# Side-chain replacements in a minibinder against a clostridial core-binding domain protein

The binder covered a mixed surface on a core-binding (CB) domain-containing protein from Clostridia. The site took in a helical face, a loop with accessible backbone groups, and strands bearing aromatic side chains, with acidic and basic patches alongside. The binder was a 63-residue miniprotein with two helices. Every structure and outcome described here came from computational prediction, and none was measured.

Target sequence: MVKPEHFTDCAKQFLGKYASKVKEKTLKRYERDLTLFYLYLESYGNEDARDLSWYHIEEFFSWWYLRRYTGCSLSGARGIFATLRKFCSWLDEQGIAGLNQTWNQKECRILKGNVERILTWEKEVAVRRSSDSEYWLEQEMEEAEVAEGCFRVINTFQDKGALRDLGDDSAYIVRFMGLISDYIKPGDIISAALCRDDRGLYVNDNIVWFFYPPTASSYIR

Starting binder: MDRRTRRKAALRLILILAPEYRQQRQNVASSSDDDDDDDKDDEIEEIIQTLLAAIRQVKQALD

Co-folded model of the target and the binder:
Amino acid sequence: MVKPEHFTDCAKQFLGKYASKVKEKTLKRYERDLTLFYLYLESYGNEDARDLSWYHIEEFFSWWYLRRYTGCSLSGARGIFATLRKFCSWLDEQGIAGLNQTWNQKECRILKGNVERILTWEKEVAVRRSSDSEYWLEQEMEEAEVAEGCFRVINTFQDKGALRDLGDDSAYIVRFMGLISDYIKPGDIISAALCRDDRGLYVNDNIVWFFYPPTASSYIR
Amino acid sequence: MDRRTRRKAALRLILILAPEYRQQRQNVASSSDDDDDDDKDDEIEEIIQTLLAAIRQVKQALD
């Protein structure tokens, strides 16, 4: 008999297995994390646990979590990485999917580090806004904005970087102004405006709308 | 309304939000009748997360 392989049924079985093995607080975190991940899967019609792959894990963390989930956080991301690793291991034990090769430990470490760095930047910007008595209103930018798009960071040096527009392949040299200069790395992707002043092109924290890890390039939409 | 105009409106909305969260943060920082800084840090963290969620909602509405 082929059992239903619906993600929610698998999640319920996983939670049942761990109900006596972990503290109630930990079990509730597993449930919350799997519920959130299912929200991502359901949005794209991927309800069969047999179809779960590293592609889904990578897309969730590289793009959906950062772009679509307003509740994302550094601590939340850490928890969900741990929950999904354990859940995928359990699916392998049950023989439900060929996931024993889909959870890539090396790629997970890299992705996790990048997501944590990006969420740390976003938190630090919010801290600055909520603690600084300076006026945070940016100046009128209508005459200053020269481009807008989704850019891959090709290289950085000090507070400068080379960007390439993912849409039309245009290249730009910019100054990173503000906290972003401490967090941006080669390979990263930003959805941003590029502005001009008397020293050339720049990007500051206020005109970065979204900040993605390198692995997001296949998923941005 | 074009994207640049929407972006300016979004940044102005974020500016309106910031003073309320700054005041809440200051109230937490000044209100202590014990030495448990961990409780203060947790409340400040929640305030920051609420601000982040509000900013993200504004940013997501642009697309």
């Amino acid at each position: 008999m082929v059992k239903p392989e619906h993600f929610t049924d698998c999640a319920k079985q996983f939670l049942g297995k761990y109900a006596s093995k972990v503290k109630e607080k930990t079990l509730k975190r597993y449930e919350r994390d799997l519920t959130l991940f299912y929200l991502y899967l359901e949005s794209y019609g991927n309800e069969d646990a047999r179809d779960l792959s590293w592609y889904h894990i990578e897309e969730f963390f590289s793009w959906w979590y950062l772009r679509r989930y307003t509740g994302c956080s550094l601590s939340g991301a850490r928890g969900i990485f741990a929950t999904l690793r354990k859940f995928c291991s359990w699916l392998d034990e049950q023989g439900i999917a060929g996931l024993n090769q889909t959870w890539n430990q090396k790629e997970c470490r890299i992705l996790k580090g990048n997501v944590e760095r990006i969420l740390t930047w976003e938190k630090e910007v919010a801290v600055r806004r909520s603690s600084d008595s300076e006026y945070w209103l940016e100046q009128e930018m209508e005459e200053a904005e020269v481009a807008e798009g989704c850019f891959r960071v090709i290289n950085t040096f000090q507070d400068k970087g080379a960007l390439r527009d993912l849409g039309d392949d245009s290249a730009y040299i910019v100054r990173f102004m503000g906290l972003i200069s401490d967090y941006i790395k080669p390979g990263d992707i930003i959805s941003a405006a590029l502005c001009r002043d008397d020293r050339g092109l720049y990007v500051n924290d206020n005109i970065v709308w979204f900040f993605y890890p390198p692995t997001a390039s296949s998923y941005i939409r | 309304m074009d994207r640049r105009t929407r972006r300016k409106a979004a940044l102005r909305l974020i500016l309106i939000l910031a003073p309320e969260y700054r005041q809440q943060r200051q109230n937490v920082a000044s209100s202590s009748d014990d030495d448990d800084d961990d409780d203060k840090d947790d409340e400040i963290e929640e305030i920051i997360q609420t601000l982040l969620a509000a900013i993200r909602q504004v940013k997501q509405a642009l697309d």

The binder's first helix met target Glu145, Glu148 and Met141. Its second ran along the target helix from Glu122 to Val127 and reached Arg67 and the loop at Thr70. Both helices touched target Trp209.

## Step 1: Q60S

Binder Gln60, which hydrogen-bonded to the backbone of target Arg67 and lay against Arg68 and Phe210, was replaced by serine. The variant ranked worse than the starting design and was dropped. Its pose was uncertain. Serine may have been too short to keep those contacts, a loss that seemed to matter in this sequence.

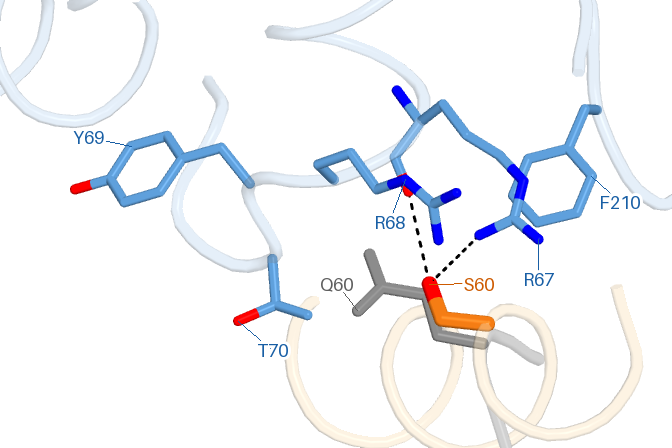
Q60S is shown near target Arg67, Arg68 and Phe210, with the old side chain in gray, the new one in orange and target residues in blue. Throughout, dashed lines are the polar contacts of just the one model drawn; some don't hold up in repeat predictions, and the text doesn't count them.

## Step 2: S32A/Q60S/D63V

Q60S was repeated with two loop replacements. Binder Ser32 had no consistent partner, while Asp63 rested against target Arg67 and formed a salt bridge with it. This set also ranked worse than the start. It could not be placed reliably, and although valine cannot form a salt bridge, its share of the loss was not separable.

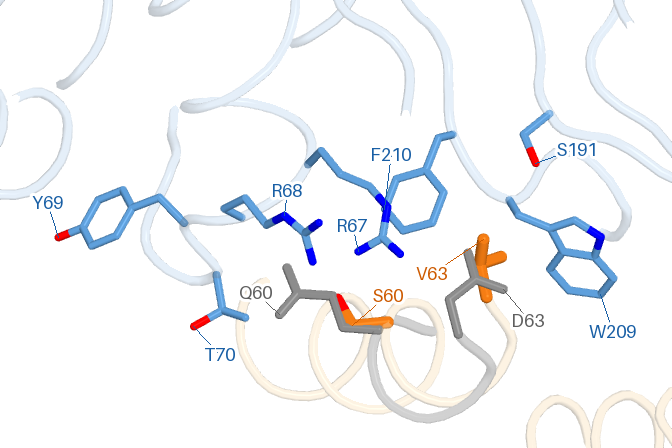
Q60S and D63V are shown with target Arg67, Arg68, Trp209 and Phe210.

## Step 3: A54G

Glycine replaced binder Ala54, a second-helix residue with no lasting target contact. The change was predicted to destabilize the complex, so the starting design stayed. No dependable pose emerged. Glycine favors helices much less than alanine does and may have loosened this one.

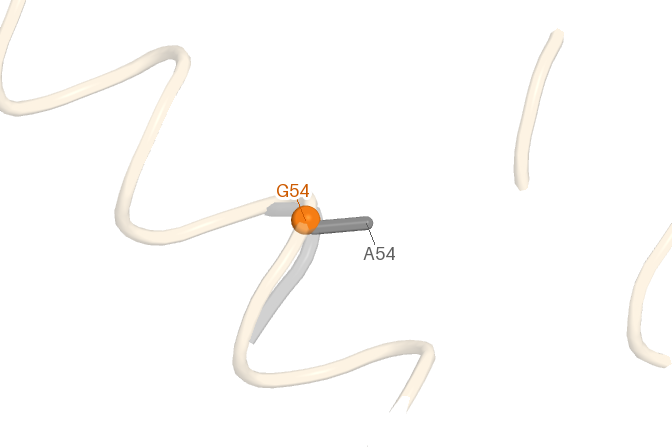
A54G is shown with no target residue near enough to draw.

## Step 4: L11D/I14V/R22Y

Three residues of the binder's first helix changed. Leu11 had nestled among target Met141, Asn206 and Trp209, Ile14 had touched target Arg129, and Arg22 had met target Ser130. The variant ranked far worse than the start, and its contacts could not be trusted. Burying a charged aspartate in place of leucine was a plausible cause, though it was never tested alone.

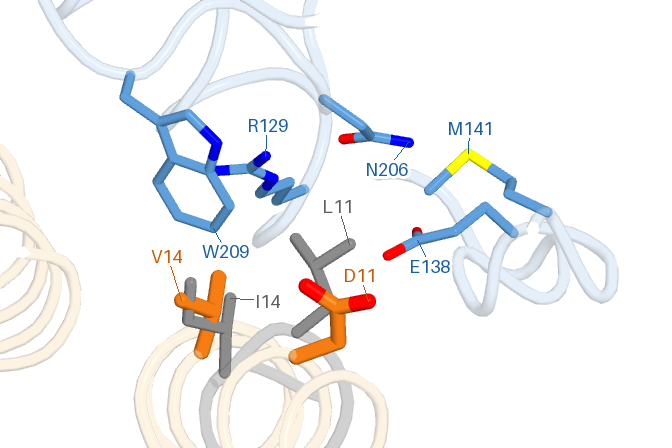
L11D and I14V are laid onto the earlier design's pose, near target Arg129, Met141, Asn206 and Trp209.

## Step 5: L15K/R22G/Q60S

Binder Leu15 had leaned on target Leu137, and binder Arg22 on target Ser130. They became lysine and glycine, while Gln60, beside target Arg67, again became serine. The combination ranked far better and became the best design so far.

Binder Lys15 and Ile14 now both lay against target Trp136. Binder Gly22 only grazed target Ser130, Ser60 had no regular partner, and Asp63 lost its packing against target Arg67 but kept the salt bridge. Lysine can lay its hydrocarbon stem on an indole ring while its charge stays solvated, which may have helped. Since Q60S alone had ranked worse, the gain probably depended on one or both first-helix replacements.

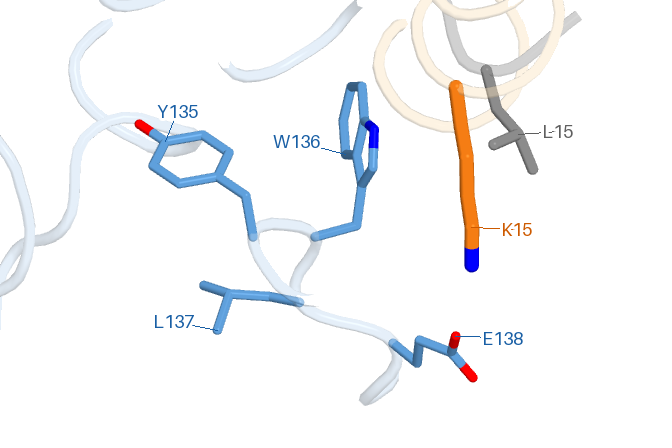
L15K is shown with target Tyr135, Trp136, Leu137 and Glu138.

## Step 6: D39E

Binder Asp39, in the second helix and without a persistent target contact, was lengthened to glutamate. Compared with the step 5 design, the variant ranked far worse and was discarded. Its placement was unreliable, and the contacts did not explain so large an effect.

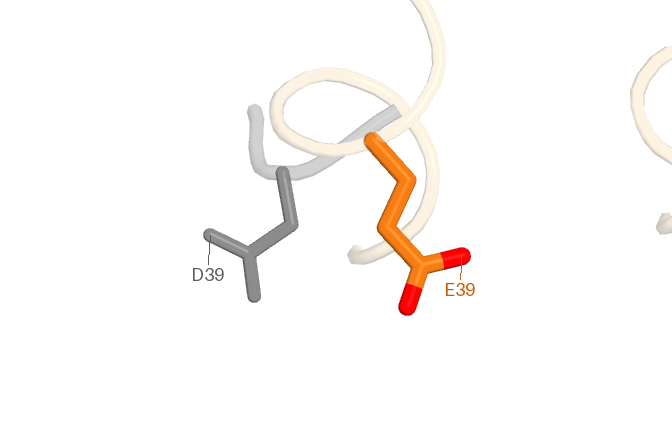
D39E is laid onto the earlier design's pose, with no target residue within drawing range.

## Step 7: L51N/R56Y/L62A

Binder Leu51 had touched target Ala126, and binder Leu62 target Trp209. The third residue replaced, Arg56, had lain against target Thr70 and Cys72, hydrogen-bonded to their backbones and paired with Glu122. Together the replacements were predicted to destabilize the complex greatly, and none was kept.

No trustworthy pose resulted. Tyrosine cannot reproduce arginine's charge or its several hydrogen-bond donors, but the loss of two leucines could also have contributed.

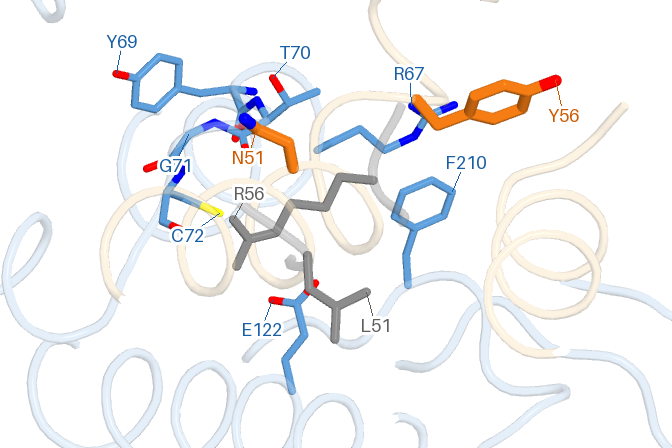
R56Y and L51N are laid onto the earlier design's pose, with target Thr70, Gly71, Cys72 and Glu122.

## Step 8: D63N

The binder's last residue, Asp63, which at this point formed salt bridges with target Arg67 and Arg68, became asparagine. This ranked far worse than the best design so far and left the pose uncertain. Asparagine is about the same size as aspartate but neutral, which suggested that the negative charge mattered.

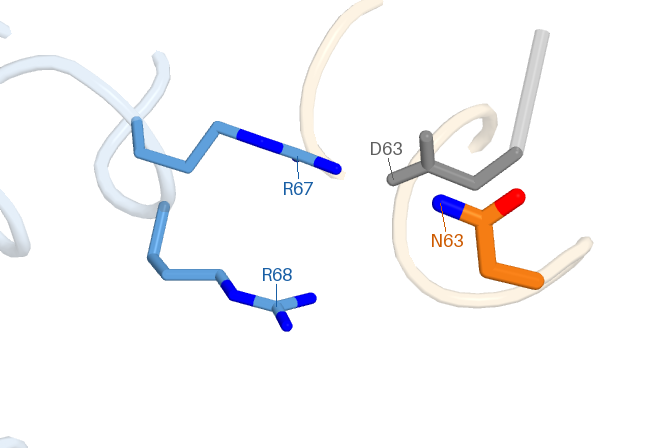
D63N is shown beside target Arg67 and Arg68.

## Step 9: R4G

Binder Arg4, which lay against target Glu145 and formed a salt bridge with it, was reduced to glycine. The replacement was predicted to stabilize the complex and was carried forward with those of step 5.

Gly4 hardly reached target Glu145, while binder Ile55 gained a contact with target Ala126. The local contacts did not explain the gain. Arg4 may have been dispensable because binder Arg3 and Arg7 also served the acidic patch.

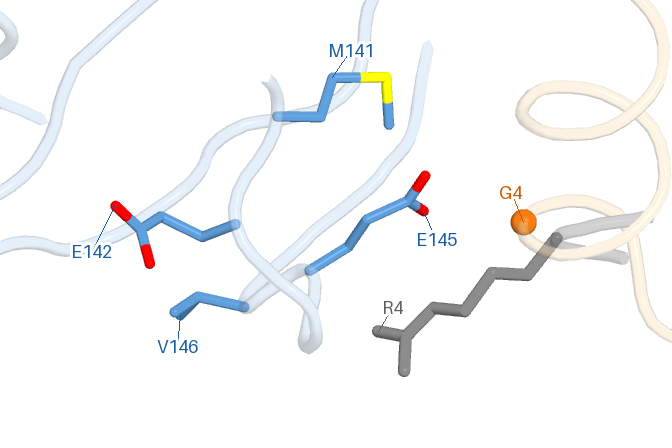
R4G is shown with target Met141, Glu142, Glu145 and Val146.

## Step 10: A53V

Valine replaced binder Ala53, which only brushed target Thr70. The variant ranked better than the step 9 design and took over as the best design so far.

Val53 sat against target Thr70, and binder Gln49 gained hydrogen bonds to the backbone of target Gly71 and Cys72. The branched side chain probably filled a small gap and helped seat the helix along this loop.

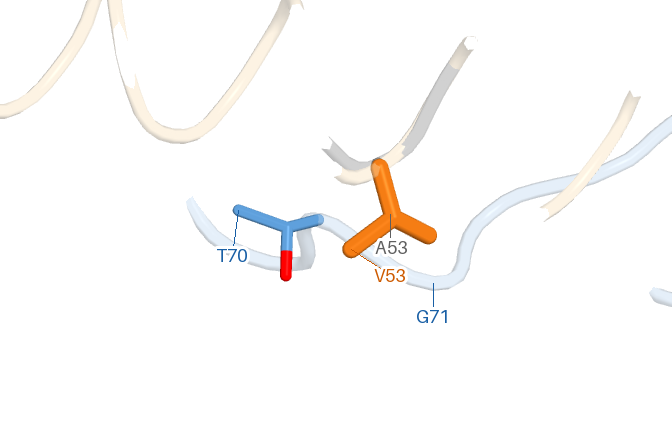
A53V is shown next to target Thr70 and Gly71.

## Step 11: L52M

Binder Leu52, lodged among target Glu122, Lys123 and Ala126, was exchanged for methionine. The result ranked worse, so leucine stayed. Met52 kept the first two contacts but lost target Ala126. Branched leucine may have fitted this helical face better than the more flexible methionine.

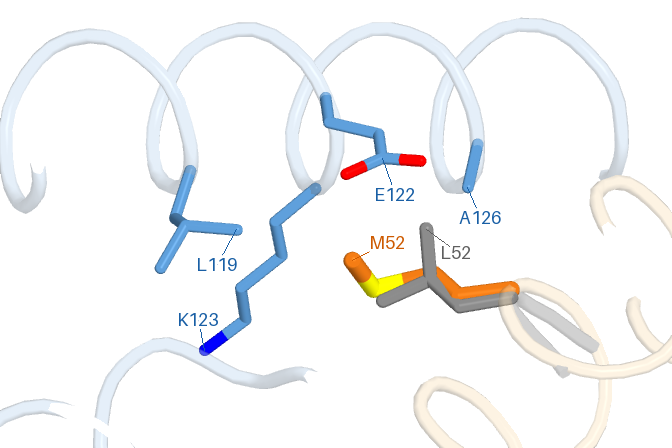
L52M is shown with target Leu119, Glu122, Lys123 and Ala126.

## Step 12: I48L/K59N/D63V

Binder Ile48 had rested on target Lys123 and Val127. Binder Lys59 had lain along target Trp209 and hydrogen-bonded to its backbone, and binder Asp63 had paired with target Arg67. Replacing all three was predicted to destabilize the complex, and the step 10 design was retained.

On the target, Leu48 added Ala126, Asn59 kept the Trp209 interactions and added Phe210, and Val63 traded the salt bridge for both aromatic rings. Binder Ser60 gained a hydrogen bond to target Arg67, and binder Leu62 reached Trp209. However, binder Ala10, Leu52 and Ile55 lost target Trp209, Lys123 and Ala126, respectively. The new contacts apparently did not offset the lost charge pair and altered packing.

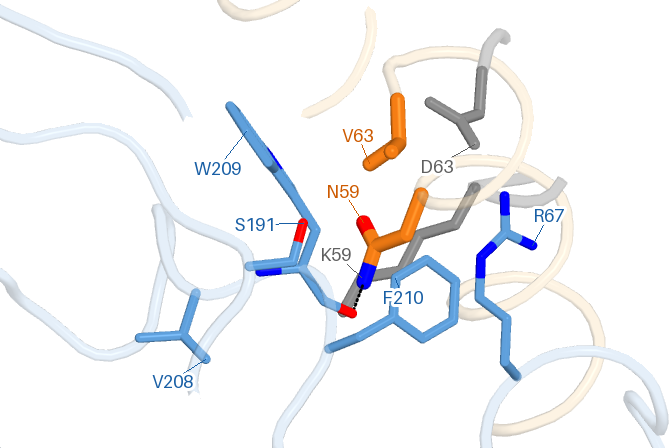
K59N and D63V are shown with target Arg67, Val208, Trp209 and Phe210.

## Step 13: I48L/L52M/A54G

Binder Ile48 and Leu52 had together covered target Glu122, Lys123, Ala126 and Val127, whereas binder Ala54 had no regular partner. With all three replaced, the design ranked far worse and was set aside.

Leu48 and Met52 still covered those residues, and Gly54 stayed out of contact. Binder Gln57 and Leu62 picked up target Thr70 and Trp209, respectively, while binder Ile55 lost target Ala126. These shifts hardly accounted for the drop. L52M and A54G had each ranked worse alone, so their costs may have combined.

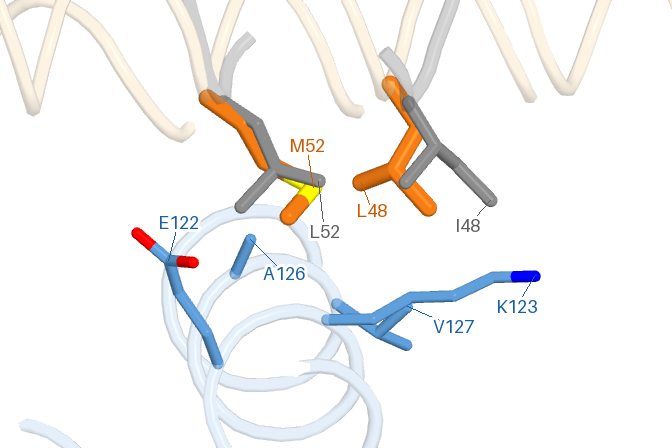
L52M and I48L are shown against target Glu122, Lys123, Ala126 and Val127.

## Step 14: Q49S

Binder Gln49, hydrogen-bonded to the backbone of target Gly71 and Cys72, was shortened to serine. The variant ranked worse, and glutamine was kept. Ser49 made no lasting contact, probably because its hydroxyl could not span the distance to the loop.

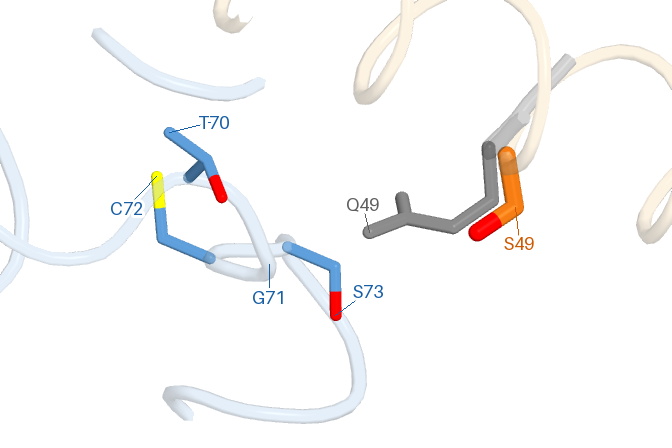
Q49S is shown by the target loop from Thr70 to Ser73.

## Step 15: D63V

Binder Asp63, the salt-bridge partner of target Arg67, became valine with no other change. This was predicted to destabilize the complex greatly and was not adopted.

Val63 lay on target Trp209 and Phe210, and the hydrogen bond from binder Lys59 moved from the backbone of target Trp209 to that of Val208. Binder Ile14 and Arg56 gained packing on target Arg129 and Glu122, while binder Ala10 and Ile55 lost target Trp209 and Ala126. Taken with D63N, this suggested that neither a neutral amide nor hydrophobic contact could stand in for the charge.

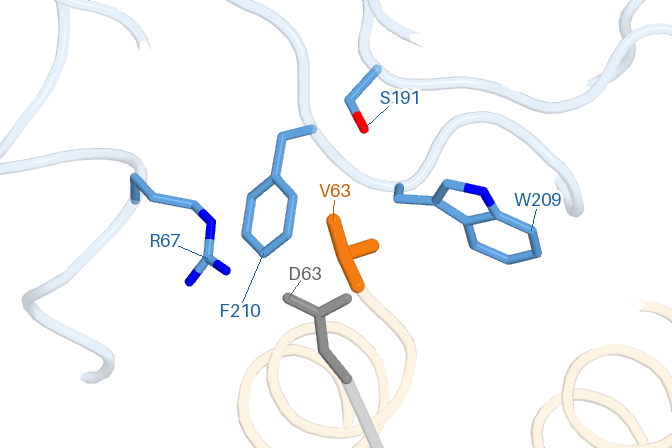
D63V is shown with target Arg67, Ser191, Trp209 and Phe210.

## The final design

The best design overall came from step 10. It carried R4G/L15K/R22G/A53V/Q60S, ranked far better than the start and had a confidently predicted interface.

Final binder: MDRGTRRKAALRLIKILAPEYGQQRQNVASSSDDDDDDDKDDEIEEIIQTLLVAIRQVKSALD

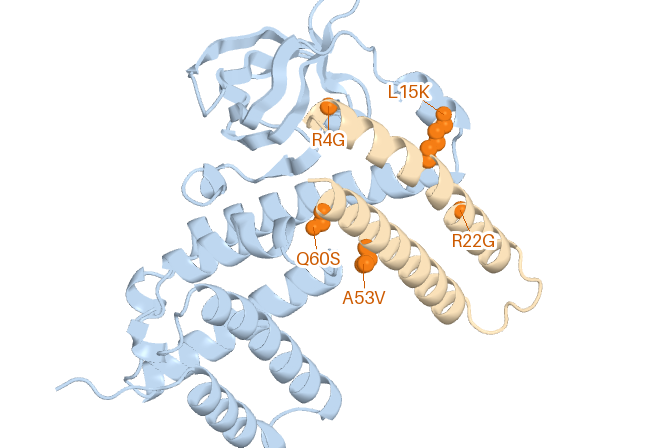
The whole final complex is shown with the target in pale blue, the binder in pale orange and side chains that differ from the start as orange spheres.

## What this target wants from a binder

The predictions favored an acidic residue at binder position 63, facing target Arg67. Along the second helix, single replacements supported leucine at 52 against the target helix, valine at 53 on target Thr70, and glutamine at 49, long enough to reach the loop backbone. Binder Arg56 and Lys59 supplied further hydrogen bonds to the target backbone, binder Glu45 paired with target Lys123, and binder Ile48, Leu51 and Ile55 added hydrophobic packing, though none was tested alone.

On the first helix, the favored design had arginines at 3 and 7 for the acidic patch, leucine at 11 by target Met141, and isoleucine and lysine at 14 and 15 against target Trp136. It did without long side chains at 4, 22 and 60.

The predictions disfavored removing the charge at binder position 63, shortening 49, and placing methionine at 52, glycine at 54 or, for unclear reasons, glutamate at 39. Combinations that put aspartate at 11 or tyrosine at 56 also fared poorly.